# Shaping a minibinder against GatCAB subunit A

Our target comes from subunit A of the Pseudomonas Asp-tRNA(Asn)/Glu-tRNA(Gln) amidotransferase GatCAB. The site is a mostly helical surface that mixes hydrophobic side chains with polar and charged ones.

Here is the target sequence: MELTKDAARSLRDGGIDAIAALDVALSKVLKELDQAQHAEFKNAIGRAITAVINETITPAIKAYPVLEPDQATWGEVVGRQAAKRATFG

And here is our starting binder, 71 residues long: SKEEVLAILKRRAEEADPEVREKIEKIIAIVEKMSPANEKVYKEVEILLALNLPHTYDIIYNIVKEAAENQ

Computed backbone of the complex, before any changes:
């Protein structure tokens, strides 16, 4: 399957949003569970986030390396996606 | 790369409060023992560092710990 640059950007941005949602879910879950259970869910959420990276962000960047920003530019991308989520939210 | 990941982690540890620094230093200790050939893992860590979410270091710790156990 051939990926366009616009689709790759959407895939990367969607992956960023999914990871942020999983991180929020982890925060909520840990507040409700005993500390003895925390490692299990950190591991489970970590595996889910890793899968999202490998199936969305990494393929998008491999197809279009220009989509991989430096660290400062990453902050702008992440902030933009967070702002979008907040306005729909 | 291993070198890029270590550079970012060390800089983050210098800037972090003690609680976060302890987490980062544990990650550094594991990464220093890992093979440079773990390029997929280093890319995953680089992306997580860039995302910088509240649980970033807990997740990175689990990733590098698993990678080190499997080498």
């Amino acid at each position: 399957m051939e990926l366009t640059k616009d689709a790759a950007r959407s895939l990367r941005d969607g992956g960023i949003d999914a990871i942020a949602a999983l991180d929020v879910a982890l925060s909520k879950v840990l507040k409700e569970l005993d500390q003895a259970q925390h490692a299990e869910f950190k591991n489970a959420i970590g595996r889910a986030i890793t899968a999202v990276i490998n199936e969305t962000i990494t393929p998008a960047i491999k197809a279009y390396p220009v989509l991989e920003p430096d660290q400062a530019t990453w902050g702008e991308v992440v902030g933009r996606q967070a702002a979008k989520r907040a306005t729909f939210g | 790369s291993k070198e890029e990941v270590l550079a970012i982690l060390k800089r983050r540890a210098e800037e972090a409060d003690p609680e976060v620094r302890e987490k980062i230093e544990k990650i550094i200790a594991i990464v220093e023992k890992m093979s440079p050939a773990n390029e997929k893992v280093y890319k995953e860590v680089e992306i997580l560092l860039a995302l910088n979410l509240p649980h970033t270091y807990d997740i990175i710790y689990n990733i590098v710990k698993e990678a080190a156990e499997n080498q």

All the structures and binding effects you will meet are computed, and none is measured. At each step, we mutate the best binder so far, the working design, and compare the result with it.

## Helices 3 and 4

We begin with Arg12 to Ser, Glu44 to Asp and Asp58 to Pro, and predicted binding suffers badly. The shorter Asp44 loses the hydrogen bond to target Asn54, and Pro58 gives up the salt bridge to target Lys42. Proline may also strain helix 4. Arg12 only grazed the target, but we cannot divide up the blame.

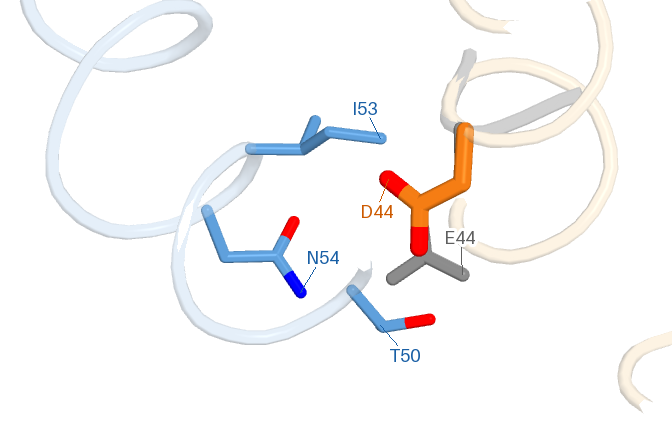
Glu44 to Asp beside target Thr50, Ile53 and Asn54, with the old side chain gray, the new one orange and target residues blue. Here and below, any dashes link polar atoms that lie close in one sampled model; the text goes by what most predictions agree on, which may be fewer bonds.

Next, Lys43 to Arg matches the working design in the prediction. Either side chain forms a salt bridge with target Glu68, so the positive charge probably matters more than its shape. We keep lysine.

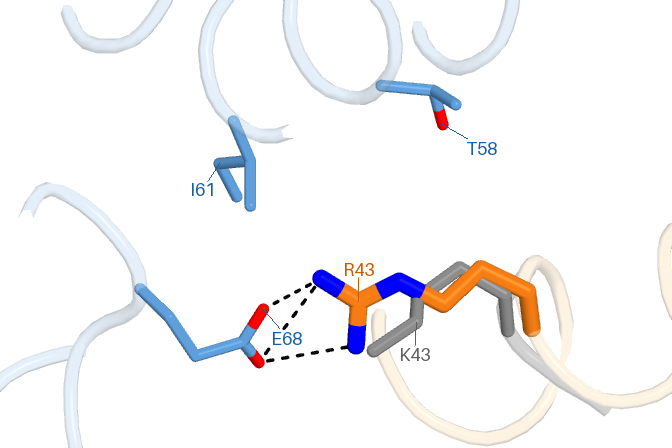
Lys43 to Arg, with target Thr58, Ile61 and Glu68.

In this model, Asn62 to Ala appears to leave the binder better at binding the target. The hydrogen bond to target Asn43 disappears, while binder Ile63 settles against target Gly46 and binder Leu51 reaches target Trp74. Perhaps a small side chain lets helix 4 sit more comfortably. We carry Ala62 forward.

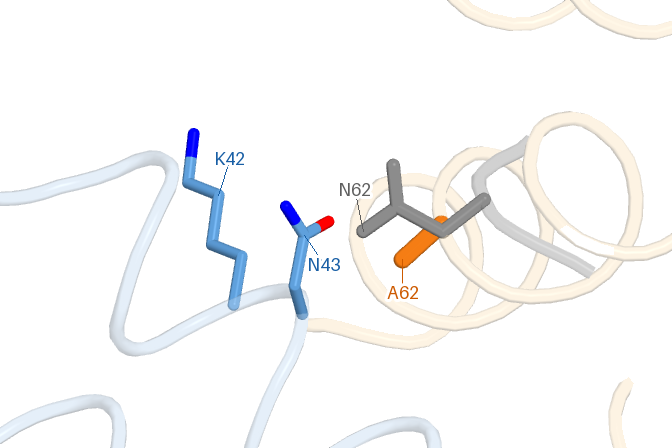
Asn62 to Ala, with target Lys42 and Asn43.

## The loop and its flanking helices

With Lys40 to Glu, Glu44 to Gln and His55 to Asn, predicted binding improves. Asn55 keeps histidine's backbone hydrogen bond to target Asp23 and adds hydrogen bonds to that residue's side chain and backbone, and to target Ser27. A compact amide, able to donate and accept, seems well suited here.

Gln44 preserves the contacts with target Thr50, Ile53 and Asn54, while Glu40 largely lets go of Asn54. The loop is a tempting explanation, though no mutation is tested alone. All three enter the working design.

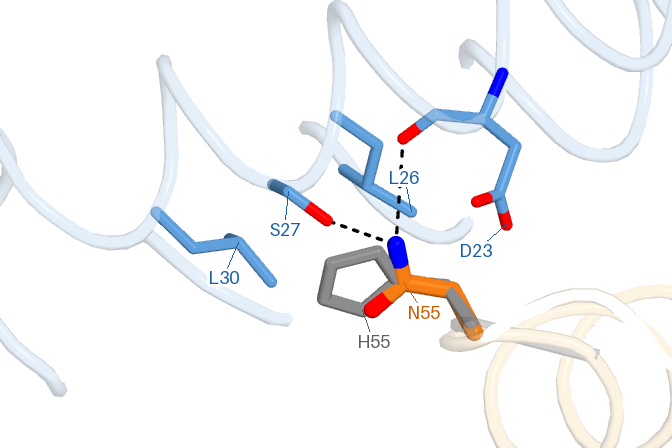
His55 to Asn, with target Asp23, Leu26, Ser27 and Leu30.

Glu66 to Gln is computed to stand level with this new working design. It loses the salt bridge and packing with target Arg47, which suggests that this pairing adds little overall. Glu66 stays.

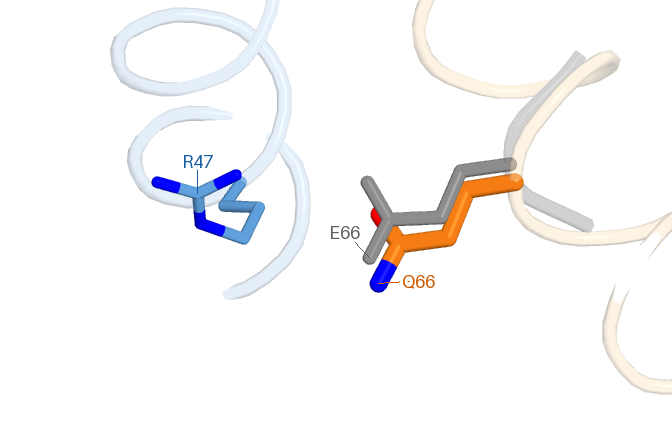
Glu66 to Gln, with target Arg47.

Now take Gln44 to Pro, Ile47 to Phe and Leu48 to Tyr, which leave the modelled binder far worse at binding. Phe47 touches more of the target, including Ile61 and Glu68, and Tyr48 hydrogen-bonds to target Asp23. But the hydrogen bond from position 44 to target Asn54 goes, as does binder Lys43's salt bridge. A proline and two bulky rings may distort helix 3, whatever contacts they add.

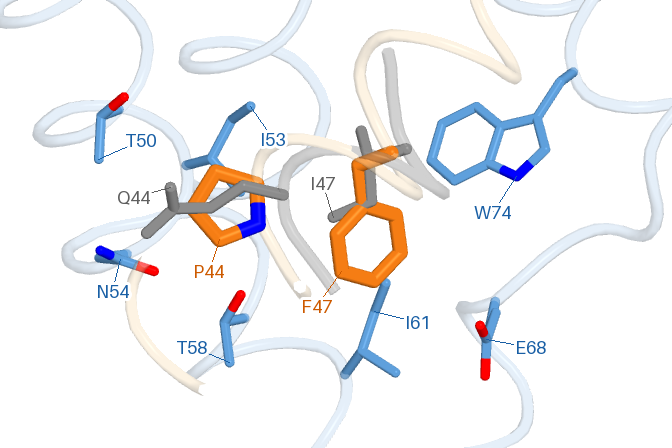
Ile47 to Phe and Gln44 to Pro, with target residues including Ile53, Asn54, Glu68 and Trp74.

As for Pro54 to Glu, Lys65 to Glu and Glu66 to Gln, predicted binding is essentially unaffected. Glu54 gains hydrogen bonds with target Asp23 and Ser27, but brings its negative charge close to that aspartate, so the effects may cancel. Glu65 only brushes target Asn43, and Gln66 again loses the salt bridge. We adopt none of them.

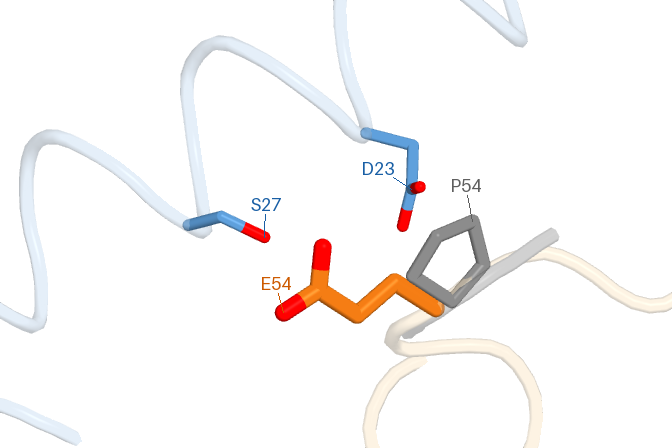
Pro54 to Glu, with target Asp23 and Ser27.

## Around the target's Asn43 and Asn54

Set against the working design, Gln44 to His comes out about even in the calculation. Like glutamine, histidine rests on target Thr50 and Ile53 and hydrogen-bonds to Asn54. The two appear to do the same job, and we stay with glutamine.

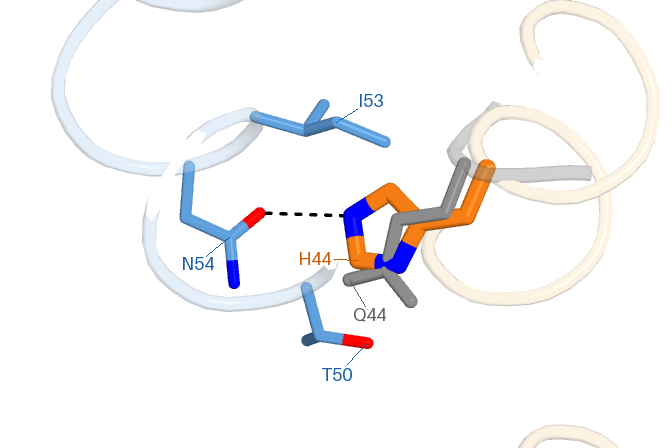
Gln44 to His, with target Thr50, Ile53 and Asn54.

In the model, Ala62 to Asp appears to weaken binding. Aspartate gains a hydrogen bond to the backbone of target Asn43, but packing shifts elsewhere, and binder Leu51 loses target Val78. Notice that asparagine and aspartate both make a hydrogen bond here, and both trail alanine. That bond may not repay the cost of stripping water from a larger polar group.

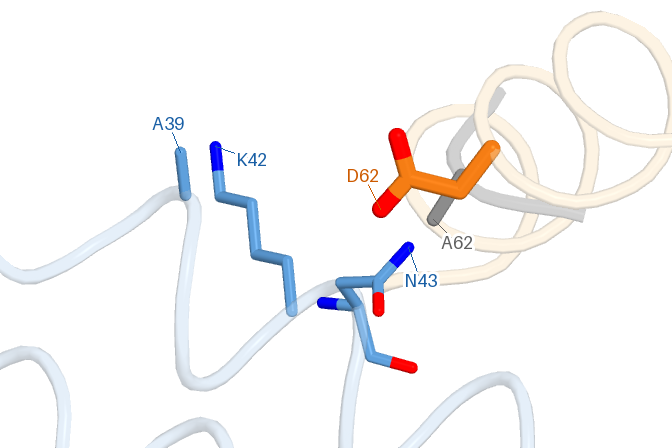
Ala62 to Asp, with target Ala39, Lys42 and Asn43.

When we change Glu40 to Asp, expected binding holds steady. Glutamate scarcely reaches target Asn54, and the shorter aspartate has no lasting contact, so there seems little to lose. Glu40 remains.

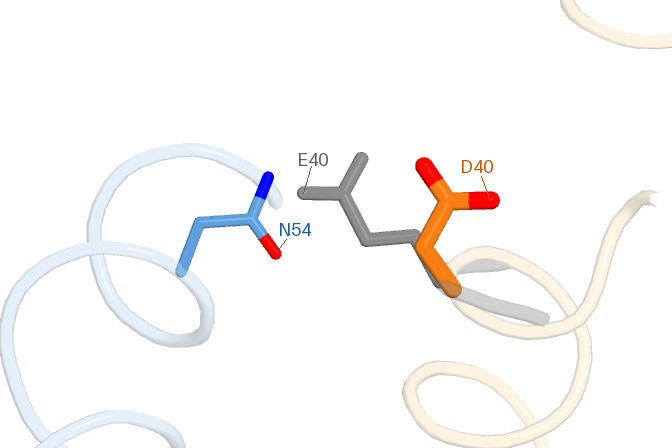
Glu40 to Asp, with target Asn54.

## The hydrophobic face

The set Ile47 to Phe, Leu51 to Glu and Asn55 to Glu falls far below the working design in predicted binding. Leu51 lies against target Ile16, Ile19, Trp74 and Val78. Glutamate loses Ile16 and Trp74 and puts a charge on a greasy surface, which is probably costly. Glu55 also loses part of the hydrogen bonding to target Asp23, and Phe47's added contact with target Ile53 does not rescue the set.

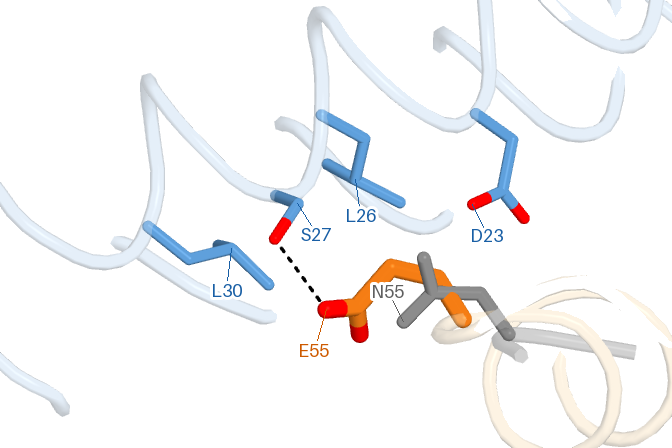
Asn55 to Glu, with target Asp23, Leu26, Ser27 and Leu30.

Ile63 to Leu appears, in this model, to make a poorer binder. Isoleucine lies over target Gly46, where the lack of a side chain allows a close approach. Leucine meets target Thr50 instead, and binder Ile59 trades target Leu26 for Gly46. These side chains are the same size, so branching seems to matter.

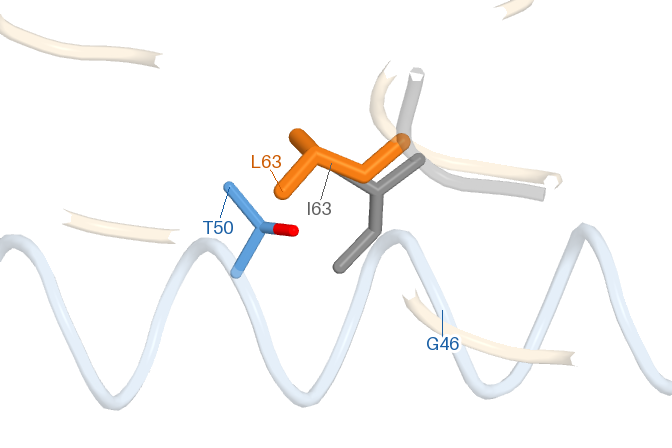
Ile63 to Leu, with target Gly46 and Thr50.

With Gln44 to Pro, Ile47 to Gly and Asp58 to Ala, computed binding suffers greatly. Glycine gives up isoleucine's packing against target Ile57 and Trp74, Ala58 cannot form the salt bridge to target Lys42, and Pro44 loses the hydrogen bond to target Asn54. Proline and glycine also tend to destabilize helices, so helix 3 itself may be affected.

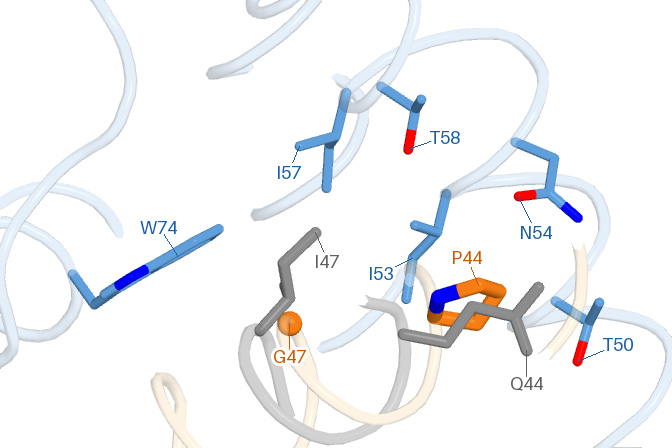
Gln44 to Pro and Ile47 to Gly, with target residues including Asn54, Ile57 and Trp74.

Gln44 to Glu, Leu48 to Phe and Leu53 to Phe are together predicted to underperform the working design. Both rings keep the leucines' contacts, with Phe48 adding target Ile19 and Phe53 adding target Val78. Glu44 slips off target Thr50 but still hydrogen-bonds to Asn54. The contacts do not readily explain this loss.

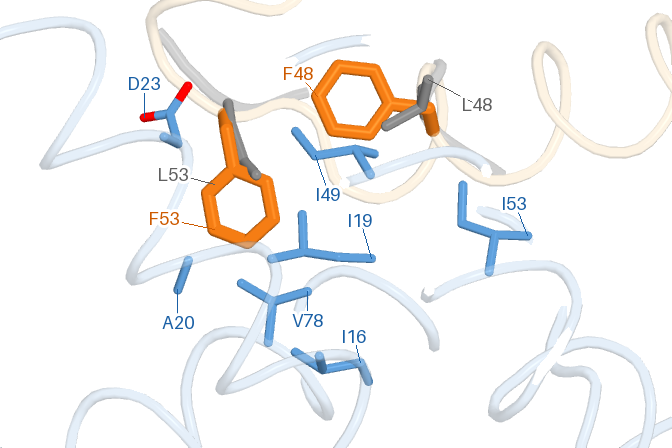
Leu53 to Phe and Leu48 to Phe, with target residues including Ile19, Ala20, Ile49 and Val78.

In this model, Glu40 to Tyr, Leu51 to Phe and Leu53 to Val leave the binder much worse off. Tyr40 finds no steady partner. Phe51 keeps target Trp74 but leaves Ile16, Ile19 and Val78 for Ile53 and Ile57, while Val53 loses target Ile19 and Ala20. The whole binder shifts, breaking the polar links made by its Lys43 and Gln44. The leucines may help hold it in register.

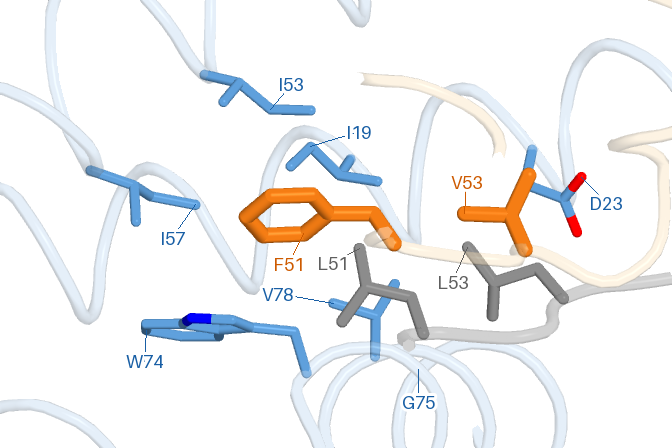
Leu51 to Phe and Leu53 to Val, with target residues including Ile19, Asp23, Ile57 and Trp74.

For Ala50 to Leu, predicted binding is about unchanged. Leucine keeps alanine's contact with target Trp74 and adds Gln71, but binder Leu51 loses target Val78. It looks like an even trade, and we keep alanine.

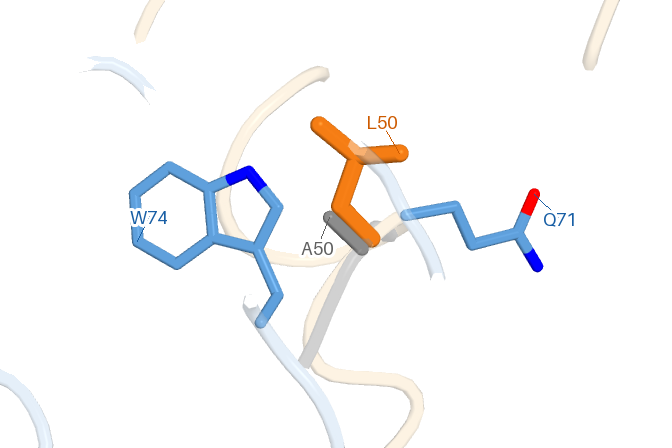
Ala50 to Leu, with target Gln71 and Trp74.

## Around the target's Asp23 and Leu26

Asn55 to Tyr trails the working design by a wide margin in the prediction. The backbone hydrogen bond to target Asp23 survives, and the ring lies against target Leu26, Ser27 and Leu30. But the amide's hydrogen bonds to Asp23 and Ser27 are gone, and farther off, binder Ile47 loses target Trp74. This step isolates position 55, and suggests that added bulk cannot replace a close polar fit.

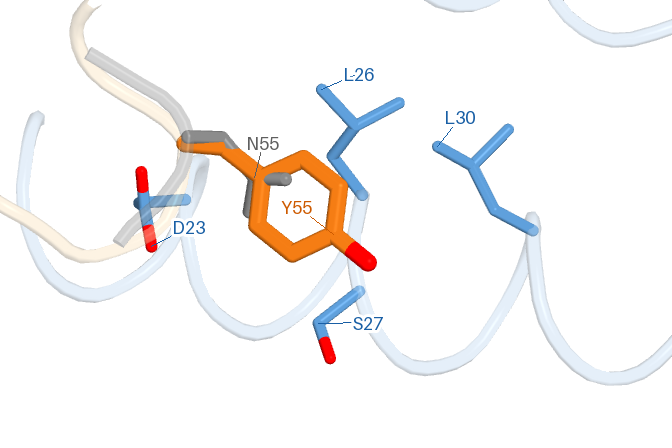
Asn55 to Tyr, with target Asp23, Leu26, Ser27 and Leu30.

Leu49 to Asn, Leu53 to His and Ile59 to Gln appear to leave modelled binding far weaker. Asn49 gains a hydrogen bond to target Gln71, and His53 keeps leucine's neighbors. Gln59 leaves target Leu26 and bonds to the backbone of Gly46, while binder Ile63 and Glu66 lose their partners. Polar groups in formerly hydrophobic positions are a plausible cause, though we cannot single one out.

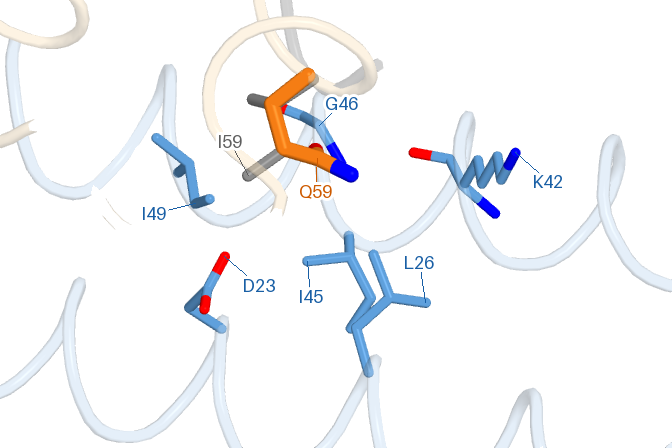
Ile59 to Gln, with target residues including Leu26, Ile45, Gly46 and Ile49.

With Glu40 to Leu, Gln44 to Glu and Leu53 to Ile, predicted binding suffers. Leu40 makes no stable contact, and Glu44 hydrogen-bonds to target Thr50 and Asn54. The binder's new isoleucine loses target Ile19 and Ala20, just as valine did, so branching near the backbone may fit poorly there. The charge restored at position 44 could also contribute.

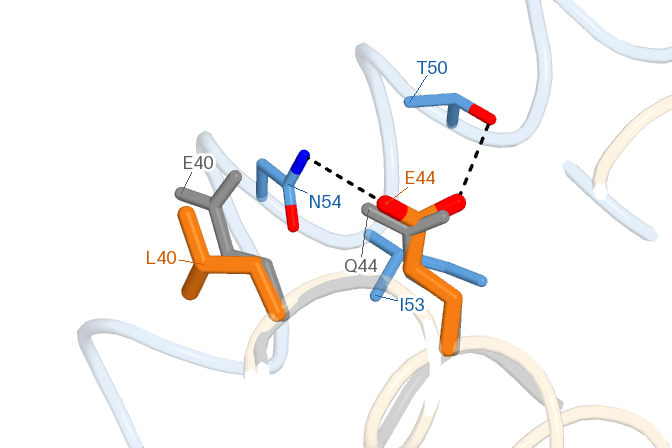
Gln44 to Glu and Glu40 to Leu, with target Thr50, Ile53 and Asn54.

## The interface as a whole

Our best design carries Asn62 to Ala, Lys40 to Glu, Glu44 to Gln and His55 to Asn. It is predicted to bind far better than the start, and its interface is modelled with confidence.

Here is its sequence: SKEEVLAILKRRAEEADPEVREKIEKIIAIVEKMSPANEEVYKQVEILLALNLPNTYDIIYAIVKEAAENQ

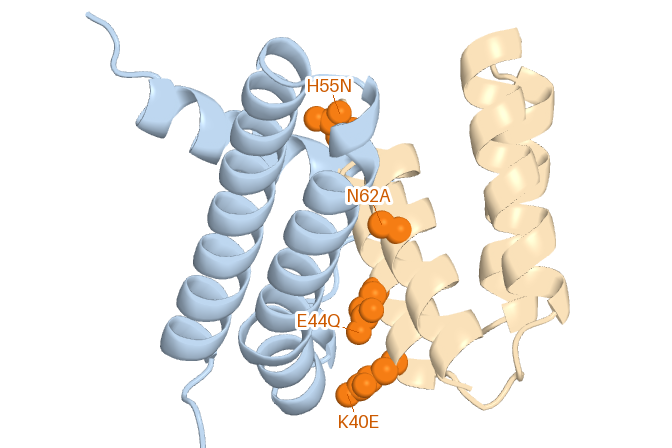
The final complex, with the target pale blue, the binder pale orange and side chains that differ from the start as orange spheres.

So what does this target want? The predictions favor an aliphatic face, with binder Ile47, Leu48, Leu51 and Leu53 covering the patch around target Ile19, Ile49, Ile57 and Trp74, and binder Ile59 against target Leu26. That evidence comes from grouped mutations. Single mutations speak more directly for a compact amide at binder position 55, bonding to target Asp23 and Ser27, for a small alanine at 62, and for isoleucine at 63 over target Gly46.

Around these, the predictions favor glutamine or histidine at binder position 44, facing target Asn54, and accept lysine or arginine at 43, facing target Glu68. Binder Asp58 seems worth keeping opposite target Lys42, although it is never changed alone. Positions 40, 50 and 66 tolerate the single mutations tried.

The designs predicted to fare worst put proline or glycine in the contacting helices, polar groups on the hydrophobic face, or aromatic rings at positions 47, 51 or 55. Avoid those, and do not assume that an extra contact makes a better fit.